Designing a minibinder for a Pseudomonas DUF6916 domain-containing protein

The starting design is a helical minibinder of 92 residues that lies across strands and loops of its target, a DUF6916 domain-containing protein from Pseudomonas. All structures here are computer models, and all effects on binding are predicted from them, not measured.

Target sequence: MDSMPSFALLSAAVGQPFHLWLSPEQVLAIELIGVEEGIAMTPRHCCYHAHFALPLPYSLPQEVYRVGRPGEDGWALLLTPGMPTSDGRHVLQAVFHTDRPA

Starting design: DPALRNLAAQIVYSSGGNLARGGYPESVIKNAVKKQLKLQFPGKSDSALDIYADIVMDLLRSWRTAKRKGDKKKLRETQKKIYRFNIEIKNQ

Predicted starting complex, target first:
């Protein structure tokens, strides 16, 4: 498994912009609007999921996208549509299940 | 197997979460599950992935029931069943 963003990194970045690559040449600015914990399968793992809001009027299907902080290469993440924001922005969800830090 | 633990969590918290919220046709959720499986198992045929997705949908319905009841033990157990099923797929 390649390096993925930690729960701590994502939690500290709530409210900040990320980049989603629509193509190698086109980047969309998206907002990390929340990070939540899920139930990990064992005590040695952690599970968390992040919600990214797309700017209006964008809507994107479930797909693997490259997502990262501005100026960084980012991560290949499977993003799945979820419940829109109260202001009508479309939301994409990423889910992580990783080893718990030592 | 870290990749398959991640796949099980992805299936549960994205597709299972959408199933539990309602407002999505189950066929849409099944197609999302099938795509999640295709990404991990690209060598499997479409007809095999369709069967696997049906089995996973049954497990997600059990997960939804556990979520509605607040049964955290059953939530974890059902995620583990999805993980074990994905291991079975890998070994075919």
């Amino acid at each position: 498994m390649d390096s993925m963003p930690s729960f701590a990194l994502l939690s500290a970045a709530v409210g900040q912009p990320f980049h989603l690559w629509l193509s190698p040449e086109q980047v969309l600015a998206i907002e990390l609007i929340g990070v939540e914990e899920g139930i990990a399968m064992t005590p040695r793992h952690c599970c968390y999921h992040a919600h990214f809001a797309l700017p209006l009027p964008y809507s994107l299907p479930q797909e693997v996208y490259r997502v990262g902080r501005p100026g960084e290469d980012g991560w290949a993440l499977l993003l799945t549509p979820g419940m829109p924001t109260s202001d009508g922005r479309h939301v994409l969800q990423a889910v992580f299940h990783t080893d718990r830090p030592a | 197997d870290p990749a398959l633990r991640n796949l099980a969590a992805q299936i549960v918290y994205s597709s299972g979460g959408n199933l539990a919220r309602g407002g999505y046709p189950e066929s849409v959720i099944k197609n999302a599950v099938k795509k999640q499986l295709k990404l991990q198992f690209p060598g499997k045929s479409d007809s095999a992935l369709d069967i696997y997705a049906d089995i996973v949908m049954d497990l997600l319905r059990s997960w939804r029931t556990a979520k509605r009841k607040g049964d955290k033990k059953k939530l974890r157990e059902t995620q583990k069943k999805i993980y074990r099923f994905n291991i079975e797929i890998k070994n075919q």

Helix 1 of the binder runs over the target's strands, placing Arg5 against target His45 and His97, and Tyr13 against target Cys47, His49 and Val95. Helix 2 meets the target's Gln62, Val64 and Leu78, while helix 4 rests on the target loop carrying Ile39 and Met41. Each variant is built on, and compared with, the best design so far, called the reference. Swaps always refer to binder residues.

Variant 1. What happens when N6E puts a negative charge on helix 1? Result: The variant is predicted to bind more weakly. Binder Asn6 only grazes the target's Val95, Phe96 and His97, and the variant cannot be placed reliably on the target. Glutamate may be costly to strip of water here, but there are no new contacts to confirm that.

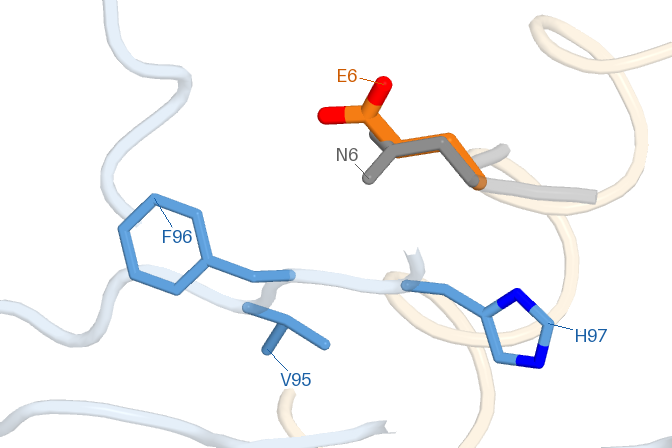
The N6E swap near target Val95, Phe96 and His97, with the old side chain gray, the new one orange and target residues blue. Each close-up shows one of several predicted models, with close polar atoms joined by dashes; a bond that most other predictions lack is treated as absent in the text.

Variant 2. Can aspartate stand in for the aromatic ring on helix 1, as Y13D? Result: Predicted affinity falls. Binder Tyr13 lies against target Gly38, Cys47, His49 and Val95 and hydrogen-bonds to the backbone of target Ile39. Of these, aspartate keeps only His49 and Val95, and binder Leu39 also parts from target Leu78. The short, charged side chain probably cannot span the surface that the ring and its hydroxyl cover.

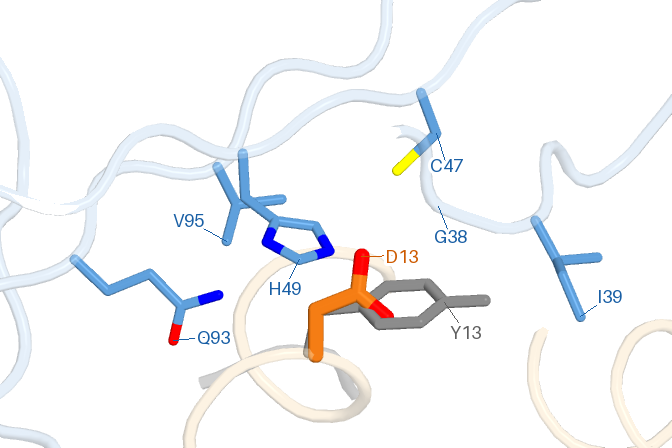
Y13D among target Gly38, Ile39, Cys47, His49 and Val95.

Variant 3. How does helix 1 respond to R5F, A9L and Y13E together? Result: This design ranks far lower. In the reference, binder Arg5 touches target Met41, His45 and His97, with a hydrogen bond to His45, and binder Ala9 also meets His97. The variant has no dependable modelled position. Trading Tyr13 for an acid again is a likely contributor, though the swaps cannot be separated.

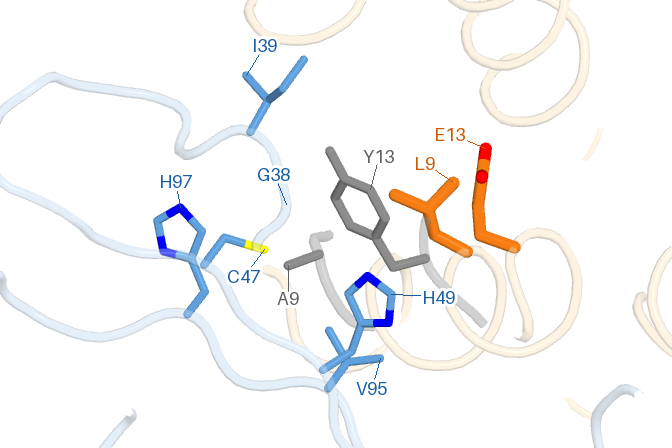
Y13E and A9L, overlaid on the reference pose, near target Cys47, His49, Val95 and His97.

Variant 4. What does K72F, an aromatic ring in place of a charge on helix 4, do? Result: It is predicted to bind worse. Binder Lys72 leans on target Ile39, a hydrophobic residue that might seem a natural partner for phenylalanine. However, the modelling leaves the variant's position uncertain, so contacts do not explain the loss.

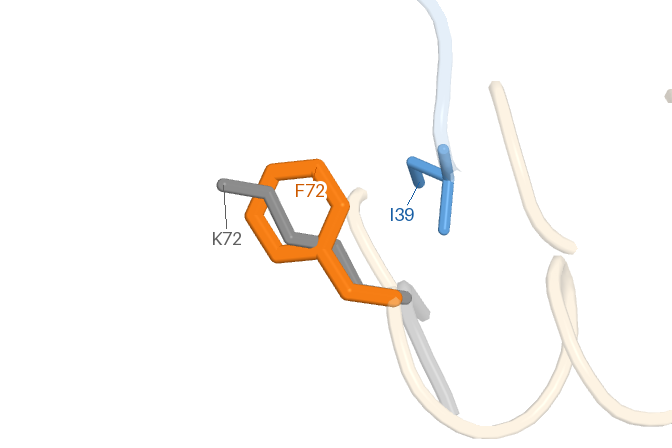
K72F beside target Ile39.

Variant 5. What comes of enlarging two small helix 1 residues with A9I and S14Y? Result: Predicted affinity falls sharply. Binder Ala9 and Ser14 sit against target His97 and Thr80, respectively, and no trustworthy arrangement emerges once both are replaced. Extra bulk at either site may hold the helix away from the strands. The starting design remains the reference.

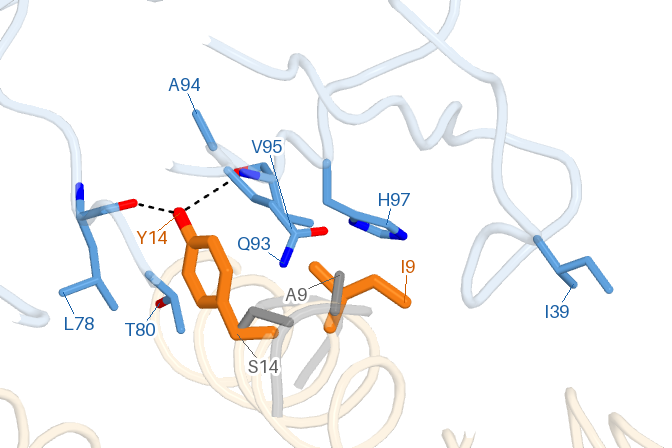
A9I and S14Y with target Leu78, Thr80, Val95 and His97.

Variant 6. How do the neighbouring swaps R5M and N6Q, early in helix 1, fare? Result: The pair is predicted to bind far more tightly and is carried into a new reference. Binder Met5 gives up arginine's hydrogen bond to target His45, but still rests against target Met41, His45 and His97 and adds Thr42. Binder Gln6, one carbon longer than asparagine, now hydrogen-bonds to the backbone of target Val95 and His97. A flexible nonpolar side chain beside an amide with enough reach plausibly explains the gain, though neither swap is tested alone. Elsewhere, binder Gln79 gains a hydrogen bond to the backbone of target Ile39, while binder Gln36, Lys72 and Arg76 give up contacts.

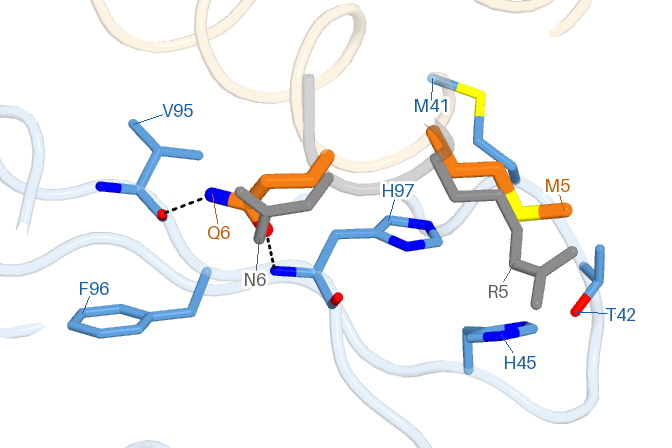
R5M and N6Q with target Met41, Thr42, His45, Val95 and His97.

Variant 7. What if the polar and nonpolar characters trade places, through M5Q and Q6I? Result: The variant is predicted to bind much worse. Binder Gln5 hydrogen-bonds to target His45, but its packing shrinks to target Met41. Binder Ile6 has no side-chain group to bond with the target backbone and hardly reaches target His97. It seems to matter which position holds the amide.

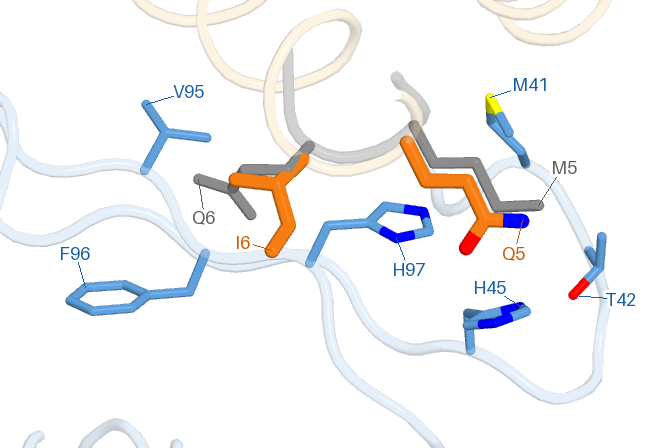
M5Q and Q6I near target Met41, His45, Val95 and His97.

Variant 8. What follows from R21W at the end of helix 1 and Y24H in the next loop? Result: The combination ranks far below the reference. There, binder Arg21 lies along target Met83, while binder Tyr24 touches target Gly82 and hydrogen-bonds to its backbone. With no reliable model of the new complex, either swap could be responsible.

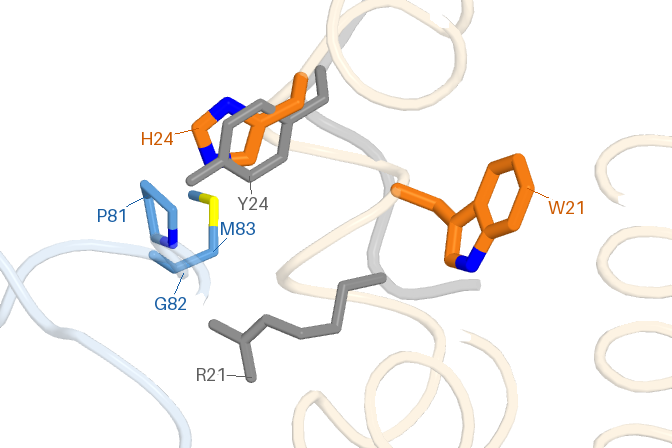
R21W and Y24H, overlaid on the reference pose, with target Pro81, Gly82 and Met83.

Variant 9. And what does R21W do on its own? Result: Predicted binding is again far weaker, so this swap is enough for a large loss even with binder Tyr24 intact. The variant's placement is again uncertain. Perhaps the space beside target Met83 accepts a flexible arginine more readily than a broad, rigid ring.

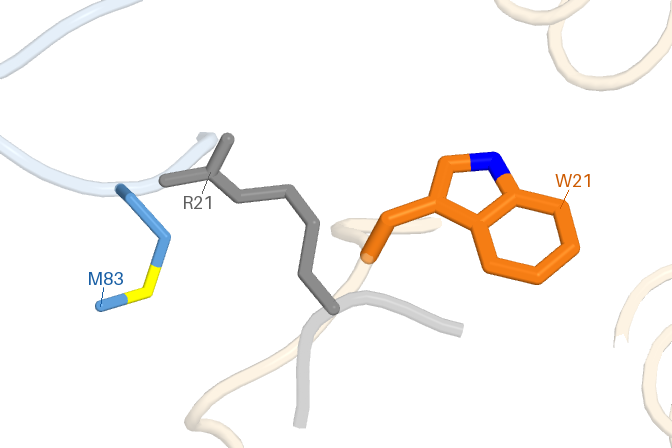
R21W, overlaid on the reference pose, beside target Met83.

Variant 10. Where does the design land with M5R, S14A and N18Q, all on helix 1? Result: Its predicted affinity falls steeply. Binder Arg5 recovers the hydrogen bond to target His45 but loses target Thr42, and binder Ala14 still meets target Thr80. Binder Asn18 bonds to both the target's Pro81 backbone and Gln93, whereas glutamine keeps only the former. Binder Gln10, Tyr24 and Leu39 lose contacts too. The outcome fits a preference for Met5 or Asn18 without isolating either.

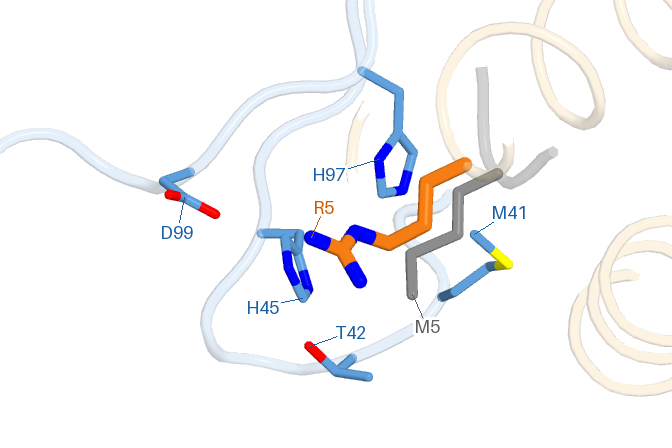
M5R with target Met41, Thr42, His45, His97 and Asp99.

Variant 11. What is the effect of A32H on helix 2? Result: This variant is predicted to bind better and becomes the reference. The binder's backbone hydrogen bond to target Gln62 survives, and the histidine ring now settles against target Gln62, Thr80 and Pro81, apparently filling space that alanine leaves open. Binder Lys35 also forms a salt bridge with target Glu63, and binder Gln6 and Tyr24 gain packing with target Phe96 and Pro81, respectively. Binder Leu75 draws back from target Ile39.

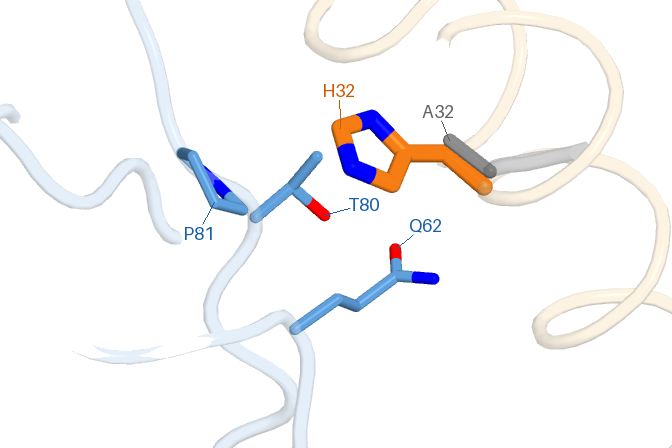
A32H with target Gln62, Thr80 and Pro81.

Variant 12. How does R21A on helix 1 combine with Q79F on helix 4? Result: Predicted affinity is about unchanged, and the reference stays. Alanine still reaches target Met83, suggesting that binder position 21 does not need arginine's length or charge. Binder Phe79 keeps target Met41 and exchanges a hydrogen bond to the target's Ile39 backbone for contact with its Ala40 and His97. The swaps may each be neutral, or they may cancel.

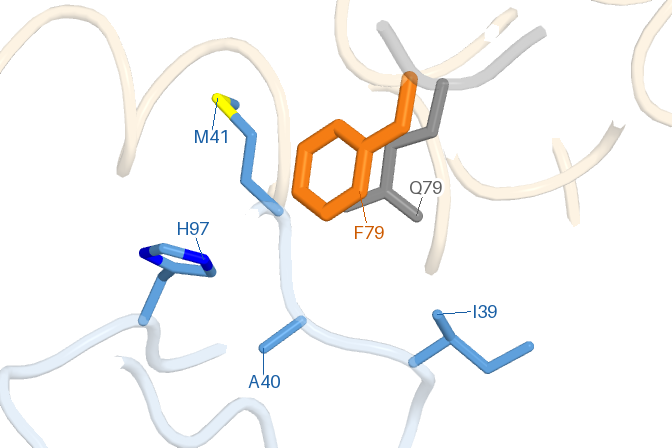
Q79F among target Ile39, Ala40, Met41 and His97.

Variant 13. What about N18D and R21Y on helix 1, with L75A on helix 4? Result: The design is predicted to bind far more weakly. Binder Asp18 loses the hydrogen bonds to target Pro81 and Gln93, which makes chemical sense because a carboxylate cannot donate to a backbone carbonyl as an amide can. Binder Tyr21 only skims target Met83, and binder Ala75 is as marginal at target Ile39 as leucine was. The salt bridge to target Glu63 also disappears. The helix 1 swaps look the likelier causes.

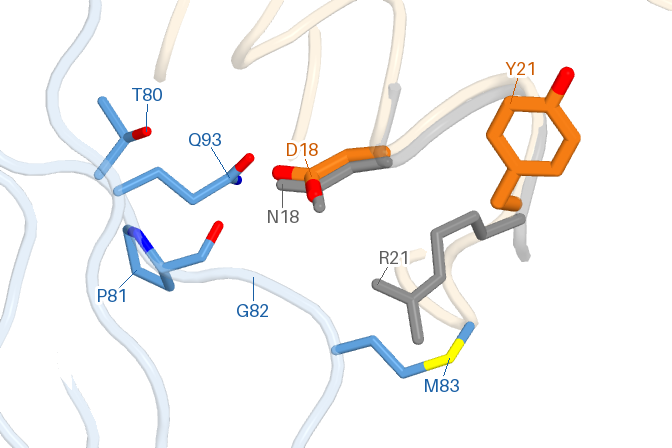
N18D and R21Y near target Pro81, Gly82, Met83 and Gln93.

Variant 14. Which way do A9F on helix 1 and Q36N on helix 2 move the design? Result: It ranks much lower. Binder Phe9 extends beyond alanine's contact with target His97 to target Ala40, Met41 and Cys47, but binder Gln79 loses its hold on that methionine. The shorter binder Asn36 drops the hydrogen bond to target Gln62. Crowding by the ring, the missing bond or both may outweigh the added contacts.

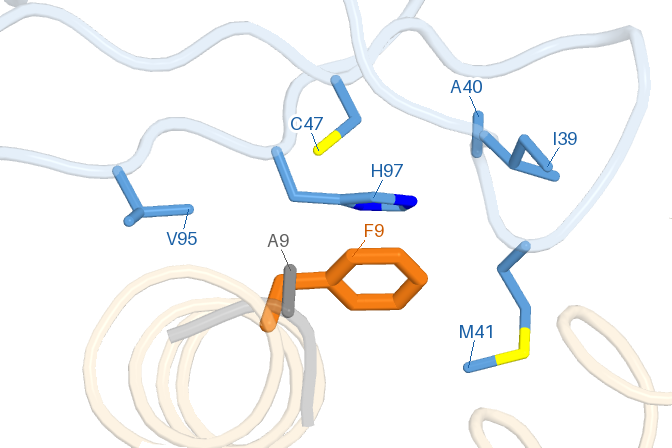
A9F among target Ala40, Met41, Cys47 and His97.

Variant 15. What happens when R21F on helix 1 joins L75I and R76H on helix 4? Result: Predicted affinity falls a long way. In the reference, binder Arg21 meets target Met83 and binder Leu75 just brushes target Ile39. Binder Arg76 rests on that isoleucine and hydrogen-bonds to the backbone of target Ala40. The new contacts cannot be modelled with confidence. A ring at position 21 echoes R21W, although the helix 4 swaps may contribute.

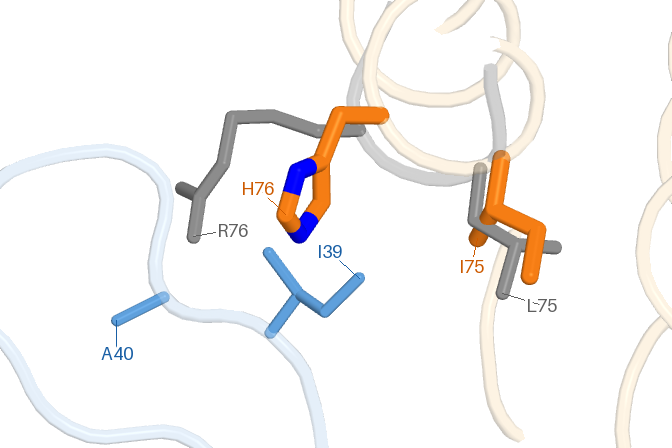
L75I and R76H, overlaid on the reference pose, by target Ile39 and Ala40.

Variant 16. How do Y13I, H32Y and R76H, on helices 1, 2 and 4, work together? Result: They give a design predicted to bind far worse. Binder Ile13, like aspartate earlier, holds only target His49 and Val95. Binder Tyr32 preserves histidine's contacts, while binder His76 touches target Ile39 and Met41 but lacks the bond to target Ala40. Losing Tyr13's reach is a plausible main cause, though it is not isolated here.

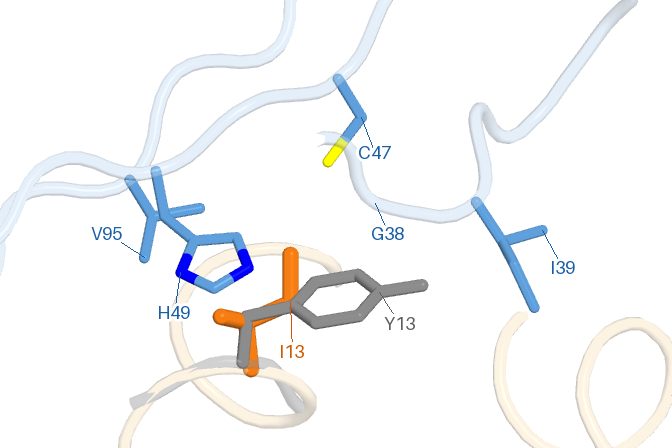
Y13I with target Gly38, Ile39, Cys47, His49 and Val95.

Variant 17. What do R21N on helix 1, G23Y in the following loop and L75Q on helix 4 bring? Result: Predicted affinity rises, and all three swaps are kept. Binder Asn21 maintains contact with target Met83. Where glycine scarcely reached that methionine, binder Tyr23 lies against both it and target Pro84, nonpolar surfaces that suit an aromatic ring. Binder Gln75 closes on target Ile39, as does binder Lys72. The added packing at either target loop could account for the gain.

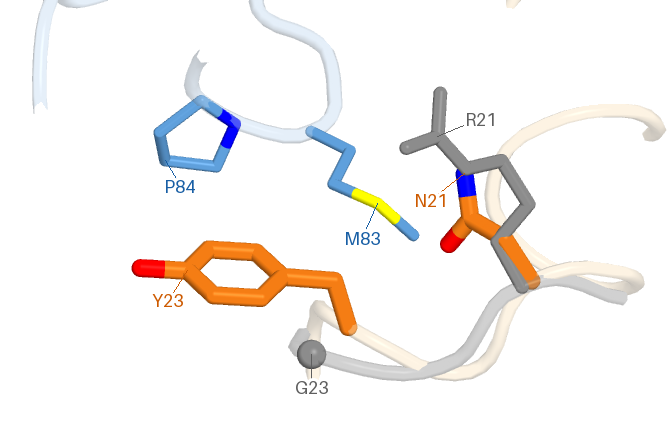
R21N and G23Y beside target Met83 and Pro84.

Variant 17 is the best design overall. It carries R5M, N6Q, R21N, G23Y, A32H and L75Q, has a confidently modelled interface, and is predicted to bind far more tightly than the start.

Final design: DPALMQLAAQIVYSSGGNLANGYYPESVIKNHVKKQLKLQFPGKSDSALDIYADIVMDLLRSWRTAKRKGDKKKQRETQKKIYRFNIEIKNQ

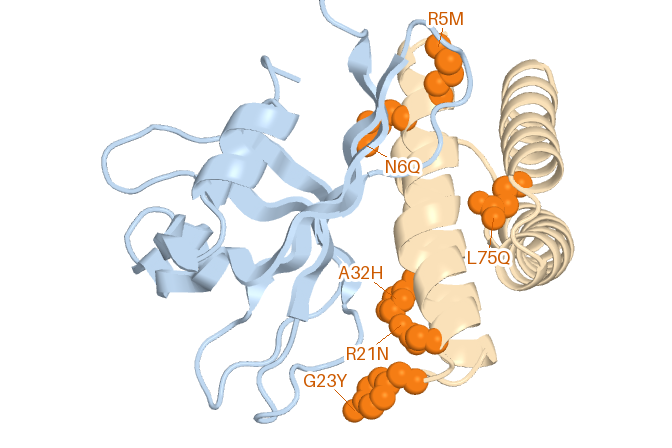
The whole final complex, with the target pale blue, the binder pale orange and side chains that differ from the start as orange spheres.

For this target, the predictions favor an interface carried by binder helix 1. They prefer a flexible, nonpolar Met5 against target Met41, His45 and His97, paired with a Gln6 amide that reaches the backbone of target Val95 and His97. They also favor keeping binder Tyr13 across target Cys47, His49 and Val95, and binder Asn18 between target Pro81 and Gln93. Around that core, the higher-ranked designs put binder His32 against target Gln62, Thr80 and Pro81 and, as a group, Asn21 and Tyr23 at target Met83 with Gln75 at target Ile39.

The predictions argue against acids at binder positions 6 and 13, phenylalanine at 72 and aromatic rings at 21, where alanine and asparagine appear tolerated. Bulk at positions 9 and 14 also looks unfavorable, although that evidence comes only from combined swaps. Overall, they favor adding rings where there seems to be room, as at 23 and 32, while preserving helix 1's hydrogen bonds to the target backbone.